# Binder substitutions at the surface of a flavodoxin-like protein

The target was a flavodoxin-like domain-containing protein from Bacillota, possibly represented here by a single domain.

Target sequence: MRALVLYGSDRRLEAVAQGVAAGLEAAGLEVDRKRMDQVGAGPITTAQYQLVAVGSTSRGFLGGKVPAEVAETVPRCSRLQGKQTVAFIVPGPFGSTKTLRALMALLEKEGAWVQDFAALKSSAEAREFGSRLRNLLETR

Starting minibinder (89 residues): MSEEEREREKKIAEEAFDAIEKAIKDLINAVKAGEVKSEEELESVKKQLEDLKWAVYVIARGFLKEPKTRKRVKEIQMAMLELMEVAEQ

Backbone model:
Amino acid sequence: MRALVLYGSDRRLEAVAQGVAAGLEAAGLEVDRKRMDQVGAGPITTAQYQLVAVGSTSRGFLGGKVPAEVAETVPRCSRLQGKQTVAFIVPGPFGSTKTLRALMALLEKEGAWVQDFAALKSSAEAREFGSRLRNLLETR
Amino acid sequence: MSEEEREREKKIAEEAFDAIEKAIKDLINAVKAGEVKSEEELESVKKQLEDLKWAVYVIARGFLKEPKTRKRVKEIQMAMLELMEVAEQ
């Protein structure tokens, strides 16, 4: 099974995205990490992944919005209809839950099924989150 | 499977979703009432939230093609986000 960790370019996301990827790898998945400013122009292929984890930060003092980078990149992913996805953020001082809600709505607008969501303050929390995500992919 | 068995499973699923939503709302009220004070109590709320996320998945996975189920899951997720918000304070 393969997973994609697709995340915004904010430096705070690097450690958290690595943590999510490490947790998924510890659970036995092959993981690609892709930063949104490094994927180039054009469609982002997701058909090969059983899970797509998308990471963002909060925008602005009032929070509640995803950065334009995230809002513009997610729709470029192909084959998100019915895809199992998760949403994670690095919390800011305000509006973290509203930002997480906005990220989930962005994925849902593309037809994805958002199966889990979290605000992750550290690499350790991110690793724990990633390690649980295999459960979403287990046959019963 | 007969139509009667499928309808019974849907009714059971709907009742389970209602129970999960009530459990989340009860947790929200407990946090707002100041009944969740210690780090241990907050950790217990977080663990319960994770258990409830899993329960929603297990109930929903057989019915995810149905728009009513997706709408119900979304409503429950919105309650979960409210719980996260009040627990952050």
């Amino acid at each position: 099974m393969r997973a994609l960790v697709l995340y915004g370019s904010d430096r705070r996301l690097e450690a958290v995205a690595q943590g999510v990827a490490a947790g998924l790898e510890a659970a036995g998945l092959e993981v690609d990490r892709k930063r949104m400013d490094q994927v180039g122009a054009g469609p982002i292929t997701t058909a090969q992944y059983q899970l797509v984890a998308v990471g963002s930060t909060s925008r602005g003092f009032l929070g509640g919005k995803v950065p334009a980078e995230v809002a513009e990149t997610v729709p470029r992913c192909s084959r998100l209809q019915g895809k199992q996805t998760v949403a994670f953020i690095v919390p800011g001082p305000f509006g973290s839950t509203k930002t997480l809600r906005a990220l989930m709505a962005l994925l849902e607008k593309e037809g994805a099924w958002v199966q889990d969501f979290a605000a992750l303050k550290s690499s350790a929390e991110a690793r724990e989150f990633g390690s649980r995500l295999r459960n979403l992919l287990e046959t019963r | 499977m007969s139509e009667e068995e499928r309808e019974r499973e849907k009714k059971i699923a709907e009742e389970a979703f209602d129970a999960i939503e009530k459990a989340i709302k009860d947790l929200i009220n407990a946090v707002k009432a100041g009944e969740v004070k210690s780090e241990e109590e907050l950790e217990s709320v977080k663990k319960q939230l994770e258990d409830l996320k899993w329960a929603v998945y297990v109930i929903a996975r057989g019915f995810l093609k149905e728009p009513k189920t997706r709408k119900r899951v979304k409503e429950i997720q919105m309650a979960m986000l409210e719980l996260m918000e009040v627990a952050e304070q």

The site comprised a helical face from Ser96 to Glu108, a loop and strand from Trp113 to Lys121, the neighbouring Gln84, and the C-terminal stretch from Arg132 to Arg140. The binder initially approached it mainly through helices 2 and 3.

All structures and binding outcomes were computed, and none were measured. Each step made substitutions in the parent sequence, meaning the best binder up to that point. Residues belong to the binder unless identified as the target's.

## Step 1

Arg70→Glu and Glu85→Arg reversed two charges on helix 3, where the original residues lay against target Trp113 and Thr97, respectively. Predicted affinity fell sharply, and no reliable binding arrangement emerged. Glu70 may have been repelled by target Glu108, or Arg85 by target Arg101.

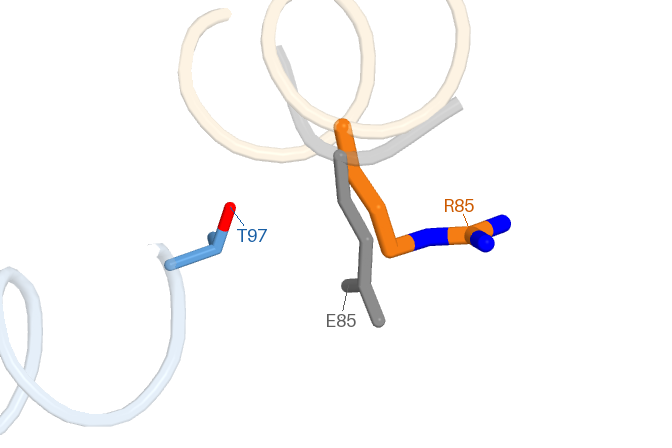
Glu85→Arg beside target Thr97, with the old side chain gray, the new one orange and target residues blue. These views use one predicted model apiece and draw its polar contacts as dashes; the discussion ignores those that don't recur across predictions.

## Step 2

Gln77→Asp and Leu81→Ile altered the middle of helix 3. Gln77 had hydrogen-bonded to the target's Val114 backbone and touched its Met104 and Phe117, while Leu81 nestled among target Thr97, Leu100, Arg101, Met104 and Phe117. The pair was predicted to destabilize the complex severely, leaving its geometry uncertain. Aspartate is shorter than glutamine and lacks its hydrogen-bond donor, and isoleucine's early branching may have fitted poorly.

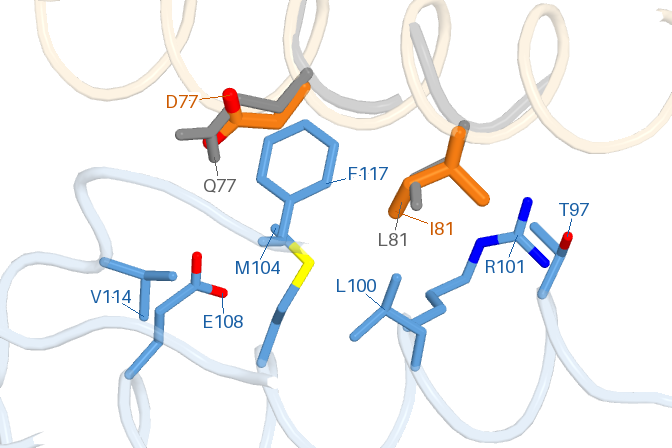
Leu81→Ile and Gln77→Asp overlaid on the parent pose, near target Met104, Val114 and Phe117.

## Step 3

Lys74→Tyr replaced the salt-bridge partner of target Glu108, and Leu81→Phe enlarged the central hydrophobic residue. Predicted affinity fell, and the binder could not be placed dependably. Losing the charge pair or crowding the patch around target Met104 could explain this.

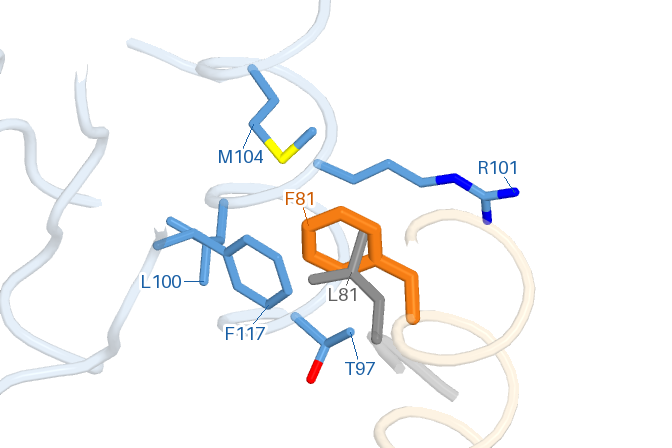
Leu81→Phe among target Thr97, Leu100, Arg101, Met104 and Phe117.

## Step 4

Met78→Ile, Met80→Asp and Leu81→Phe changed three hydrophobic residues. Met78 had rested on target Arg101, and the other two on target Phe117. A large drop in predicted affinity followed, with no trustworthy pose. Burying aspartate against an aromatic ring was probably costly, though its effect was not isolated.

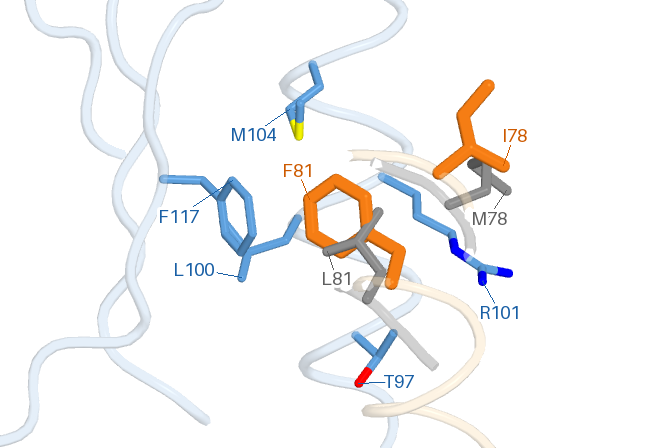
Leu81→Phe and Met78→Ile near target Arg101, Met104 and Phe117.

## Step 5

Lys53→Asn and Gln77→Trp replaced two residues that hydrogen-bonded to the target backbone, at Phe117 and Val114. Lys53, on helix 2, also formed a salt bridge with target Asp116. The complex was predicted to be strongly destabilized, and its arrangement was unresolved. Asparagine lacks lysine's reach and charge, while tryptophan may have been too bulky.

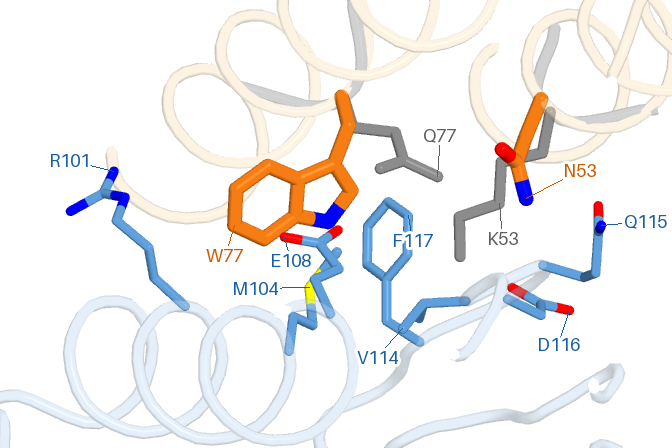
Gln77→Trp and Lys53→Asn overlaid on the parent pose, near target Val114, Asp116 and Phe117.

## Step 6

Trp54→Tyr reduced the helix 2 ring lying on target Asn135, and Gln77→Arg lengthened the side chain bonded to the target's Val114 backbone. Predicted affinity fell steeply, without a convincing binding mode. As with aspartate and tryptophan, arginine may have failed to reproduce glutamine's fit.

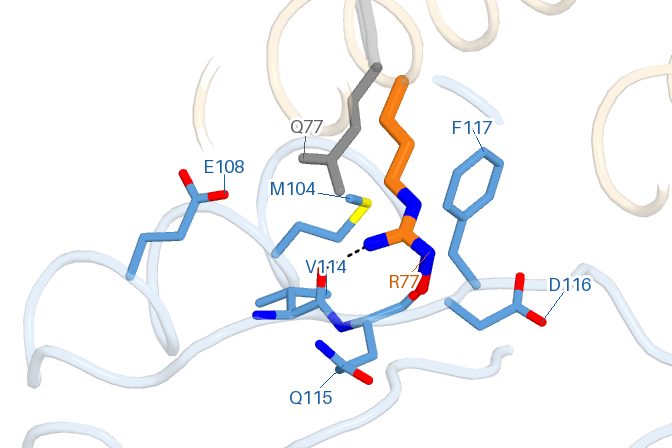
Gln77→Arg near target Met104, Val114 and Phe117.

## Step 7

Tyr57→Thr shortened a helix 2 residue that touched target Leu136 and hydrogen-bonded to its backbone. Gly62→Asp added a charge at a loop position with no consistent target contact. Predicted affinity rose substantially, and this variant became the parent sequence.

Thr57 still touched target Leu136, without the hydrogen bond. Asp62 lay against target Arg140, forming a salt bridge and a backbone hydrogen bond. Glu9 also paired with that arginine, and Arg61 bonded to the target backbone at Asn135 and Glu138, although Met78 left target Arg101. The smaller threonine may have let the target's tail approach while aspartate secured it, but neither substitution was tested alone.

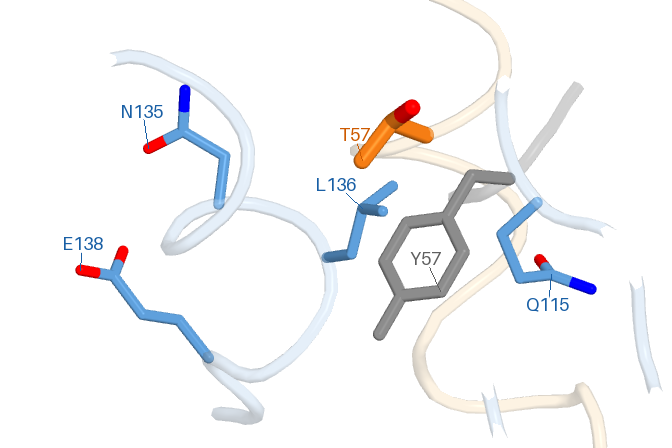
Tyr57→Thr near target Gln115, Asn135, Leu136 and Glu138.

## Step 8

Glu50→Arg, Arg70→Glu and Glu82→Arg reversed three charges. Glu50 had formed a salt bridge with target Arg132, Arg70 had covered target Trp113, and Glu82 had grazed target Arg101. These were predicted to destabilize the complex greatly, and no reliable pose remained. Placing arginines near target arginines plausibly introduced repulsion.

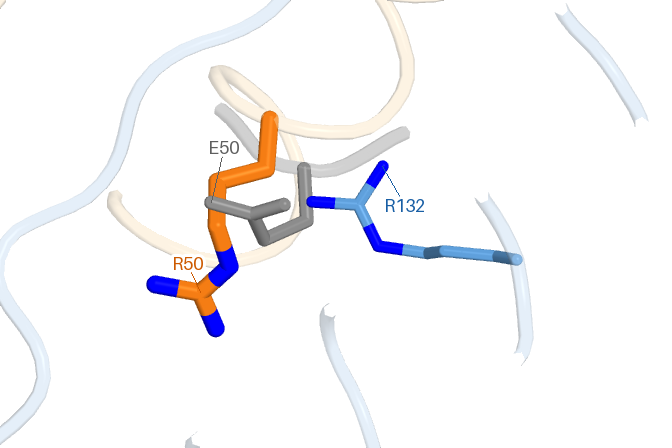
Glu50→Arg overlaid on the parent pose, beside target Arg132.

## Step 9

Lys65→His changed a loop residue that brushed target Trp113, Leu81→Asp charged the central hydrophobic position, and Glu88→Ala removed a side chain hydrogen-bonded to target Thr97. Predicted affinity fell markedly, and the binder's placement became uncertain. A carboxylate among the target's Leu100, Met104 and Phe117 was a likely liability, since it would shed water with little compensation.

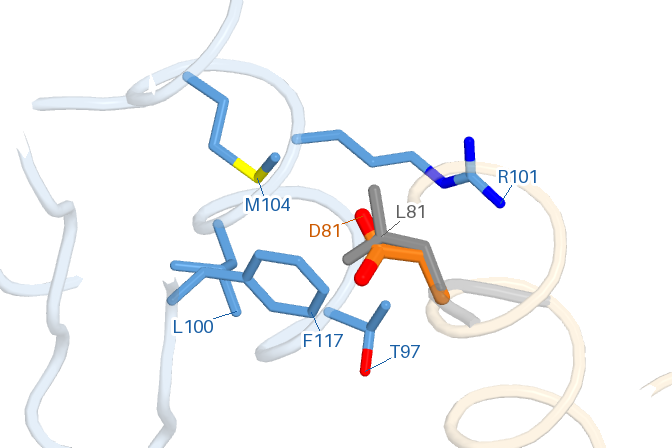
Leu81→Asp overlaid on the parent pose, among target Leu100, Arg101, Met104 and Phe117.

## Step 10

Arg61→Gly removed the side chain bonded to the target backbone at Asn135 and Glu138, and Arg70→Phe put a ring against target Trp113. The result was a large fall in predicted affinity. Phe70 kept its contact, but Gly61 only skimmed target Arg140, to which Glu9 lost its salt bridge and Asp62 its hydrogen bond. This suggested that Arg61 helped organize the target's tail.

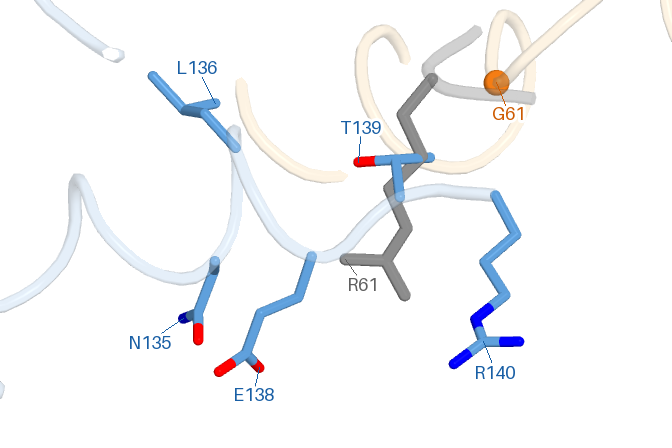
Arg61→Gly near target Asn135, Glu138 and Arg140.

## Step 11

Trp54→Glu replaced the ring on target Asn135, while Ile59→Leu and Lys68→Glu changed positions without lasting target contacts. Together they were predicted to stabilize the complex, and all three entered the parent sequence. Glu54 hydrogen-bonded to target Asn135, Leu59 and Glu68 remained uninvolved, and Asp62 lost its packing against target Arg140. A polar partner may have suited the asparagine better, although indirect effects of the other substitutions could not be excluded.

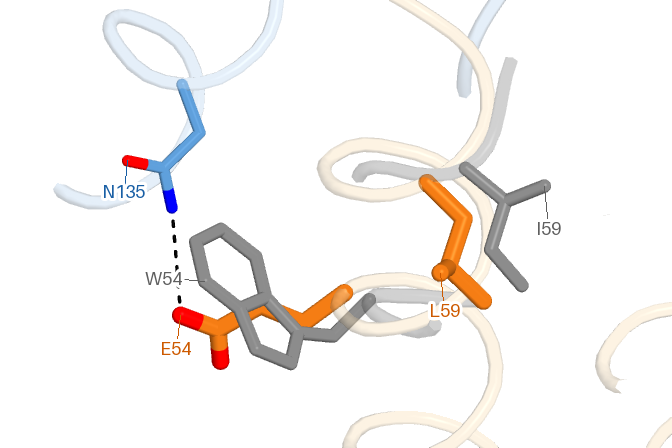
Trp54→Glu and Ile59→Leu, shown with target Asn135.

## Step 12

Lys46→Glu reversed a charge near target Lys121. Arg61→Gln altered a residue that now also formed a salt bridge with target Glu138, and Glu88→Arg replaced a hydrogen-bond partner of target Thr97. Predicted affinity fell heavily, with no well-defined complex. Any relief of lysine repulsion was apparently outweighed by disruption at positions 61 or 88.

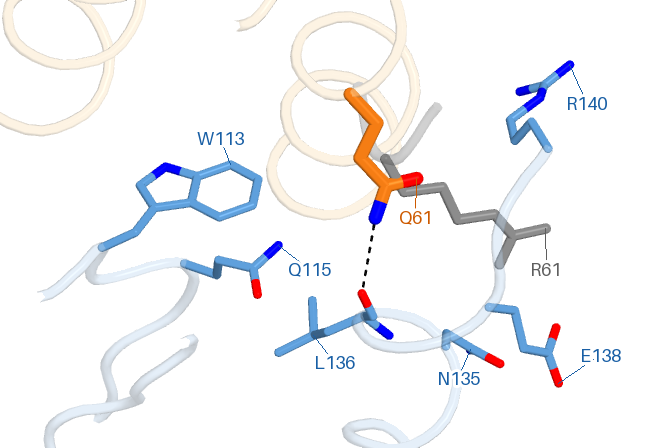
Arg61→Gln near target Asn135, Glu138 and Arg140.

## Step 13

Glu54→Arg, Arg70→Tyr and Leu81→Thr changed the residues facing target Asn135, Trp113 and the Phe117 patch, respectively. The combination was predicted to destabilize the complex considerably.

Arg54 found no steady partner, whereas Tyr70 stayed on target Trp113. Thr81 hydrogen-bonded to target Arg101 and touched target Phe117, but missed the target's Thr97, Leu100 and Met104. Lys74, Gln77 and Met78 gained packing, while Thr57, Arg61 and Asp62 each lost an interaction with the target's C-terminal stretch. An underfilled patch and a loosened tail probably both contributed.

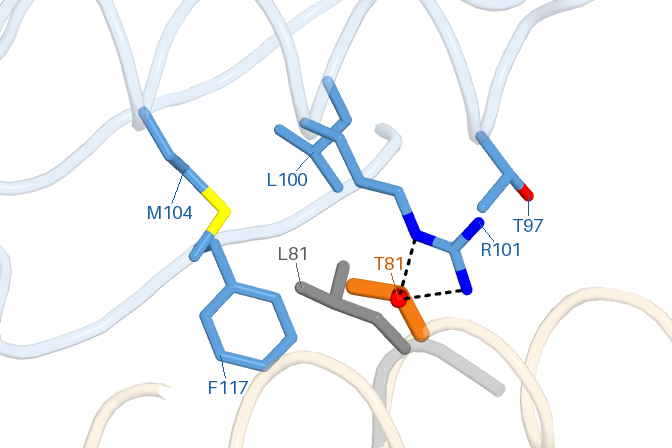
Leu81→Thr among target Thr97, Leu100, Arg101, Met104 and Phe117.

## Step 14

Glu14→Leu changed a helix 1 residue with no regular target contact, and Leu64→Asn replaced a loop residue resting on target Trp113 and Gln115. Predicted affinity fell. Leu14 gained no partner, Asn64 scarcely reached the tryptophan, and Met84 left target Leu100, although Gln77 gained a bond to the target's Gln115 backbone. Reduced hydrophobic cover of the tryptophan was a likely cause.

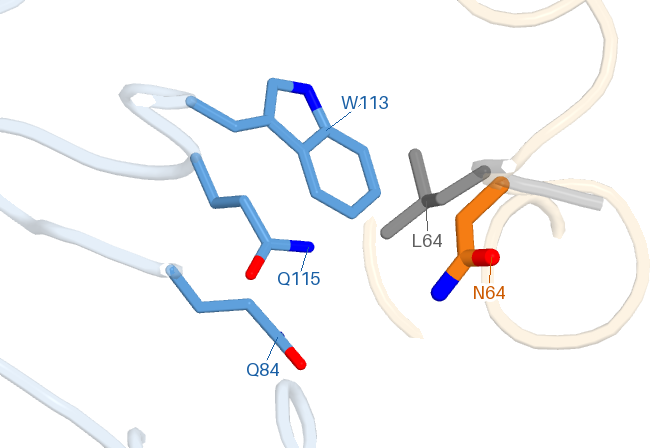
Leu64→Asn near target Gln84, Trp113 and Gln115.

## Step 15

Glu9→Asp, Met84→Thr and Glu88→Thr shortened three side chains. Glu9 had paired with target Arg140, Met84 had touched target Leu100 and Phe117, and Glu88 had bonded to target Thr97. Strong destabilization was predicted, and no credible pose was found. The replacements may simply have lacked the necessary reach.

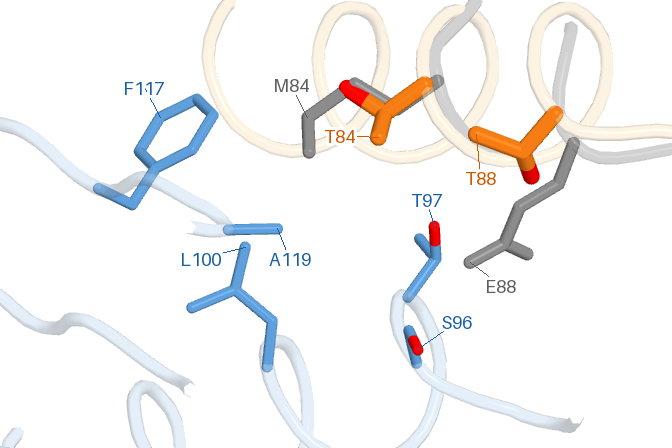
Met84→Thr and Glu88→Thr overlaid on the parent pose, near target Thr97, Leu100 and Phe117.

## Step 16

Glu54→Asp and Glu88→Asp shortened the hydrogen-bond partners of target Asn135 and Thr97, while Leu64→Asn again altered the residue on target Trp113. Predicted affinity fell far below that of the parent sequence. Asp54 switched to a salt bridge with target Arg132, Asp88 only grazed its threonine, and Asn64 had no steady contact. Asp62 lost its backbone bond to target Arg140, and Met84 left target Leu100. Retaining the charges apparently could not offset the lost contacts.

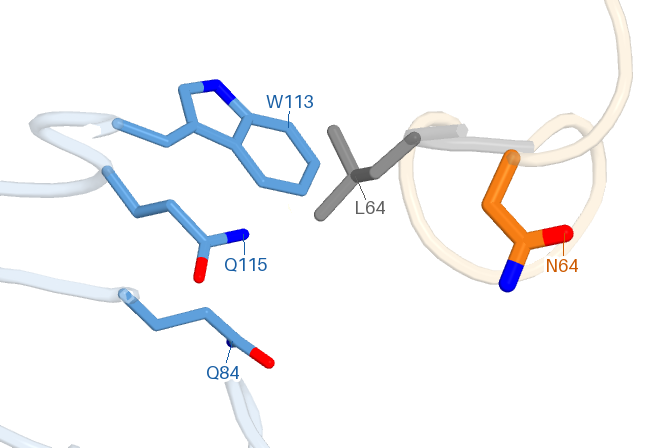
Leu64→Asn shown with target Gln84, Trp113 and Gln115.

## Step 17

Arg70→Tyr replaced the residue on target Trp113, while Lys74→Glu and Glu85→Asp altered salt-bridge partners of target Glu108 and Arg101. The complex was predicted to be severely destabilized, and its geometry was indeterminate. Glu74 probably turned attraction into repulsion, and Asp85 may have been too short.

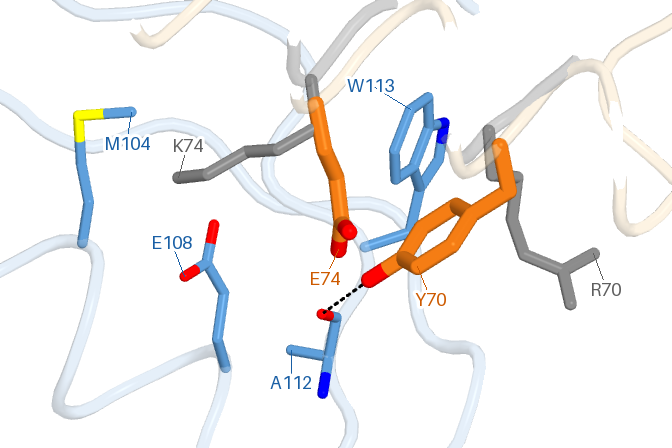
Arg70→Tyr and Lys74→Glu near target Glu108 and Trp113.

## Step 18

Arg72→Lys changed a residue lacking steady target contacts, and Gln77→His replaced the amide bonded to the target's Val114 backbone. Predicted affinity fell. Lys72 stayed uninvolved, while His77 lay against target Gln115 and Phe117 without that bond, and Met84 left target Leu100. Packing seemingly did not compensate for glutamine's hydrogen bond.

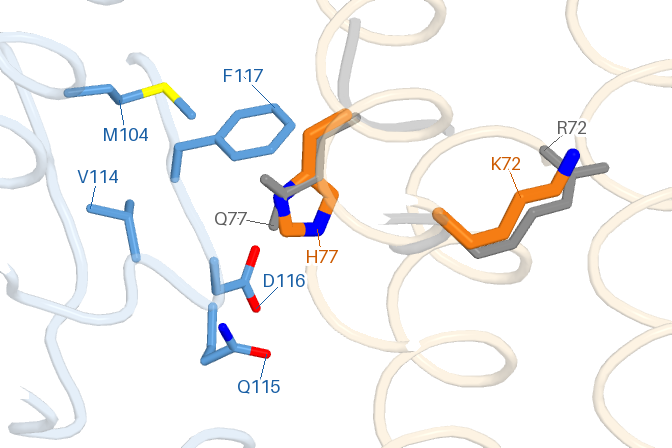
Gln77→His and Arg72→Lys, shown with target Val114, Gln115 and Phe117.

## Final design and target preferences

The best design came from step 11 and carried Trp54→Glu, Tyr57→Thr, Ile59→Leu, Gly62→Asp and Lys68→Glu. Its predicted affinity was far above that of the starting binder, and its interface was confidently modelled.

Final sequence: MSEEEREREKKIAEEAFDAIEKAIKDLINAVKAGEVKSEEELESVKKQLEDLKEAVTVLARDFLKEPETRKRVKEIQMAMLELMEVAEQ

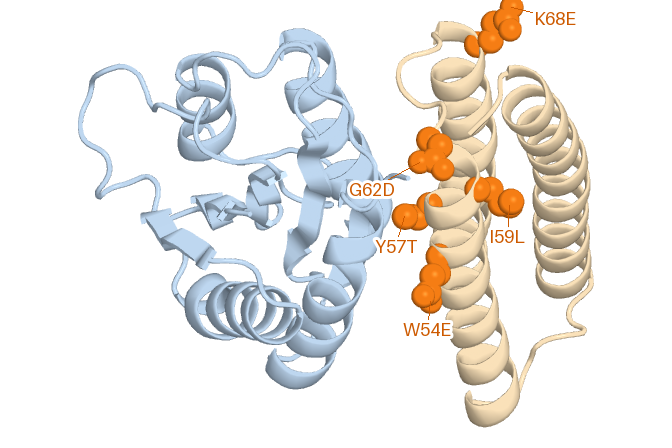
The final complex, with the target pale blue, the binder pale orange and side chains differing from the start as orange spheres.

Because substitutions were always combined, individual preferences remained inferences. The predictions favored a hydrophobic centre, with Leu81, Met80 and Met84 around target Phe117, and Leu64 beside Arg70 on target Trp113. Long polar side chains flanked it: Lys53 and Gln77 bonded to the target backbone, and Glu88 to target Thr97. Lys53, Glu50, Lys74 and Glu85 complemented the charges of target Asp116, Arg132, Glu108 and Arg101, respectively.

At the target's C-terminal stretch, the predictions favored a compact Thr57, Glu54 against target Asn135, Arg61 reaching the backbone and target Glu138, and acidic residues at positions 9 and 62 near target Arg140. They disfavored variants that reversed paired charges, shortened the bonding glutamates, made the hydrophobic contacts polar, or replaced Arg61, Arg70, Gln77 or Leu81.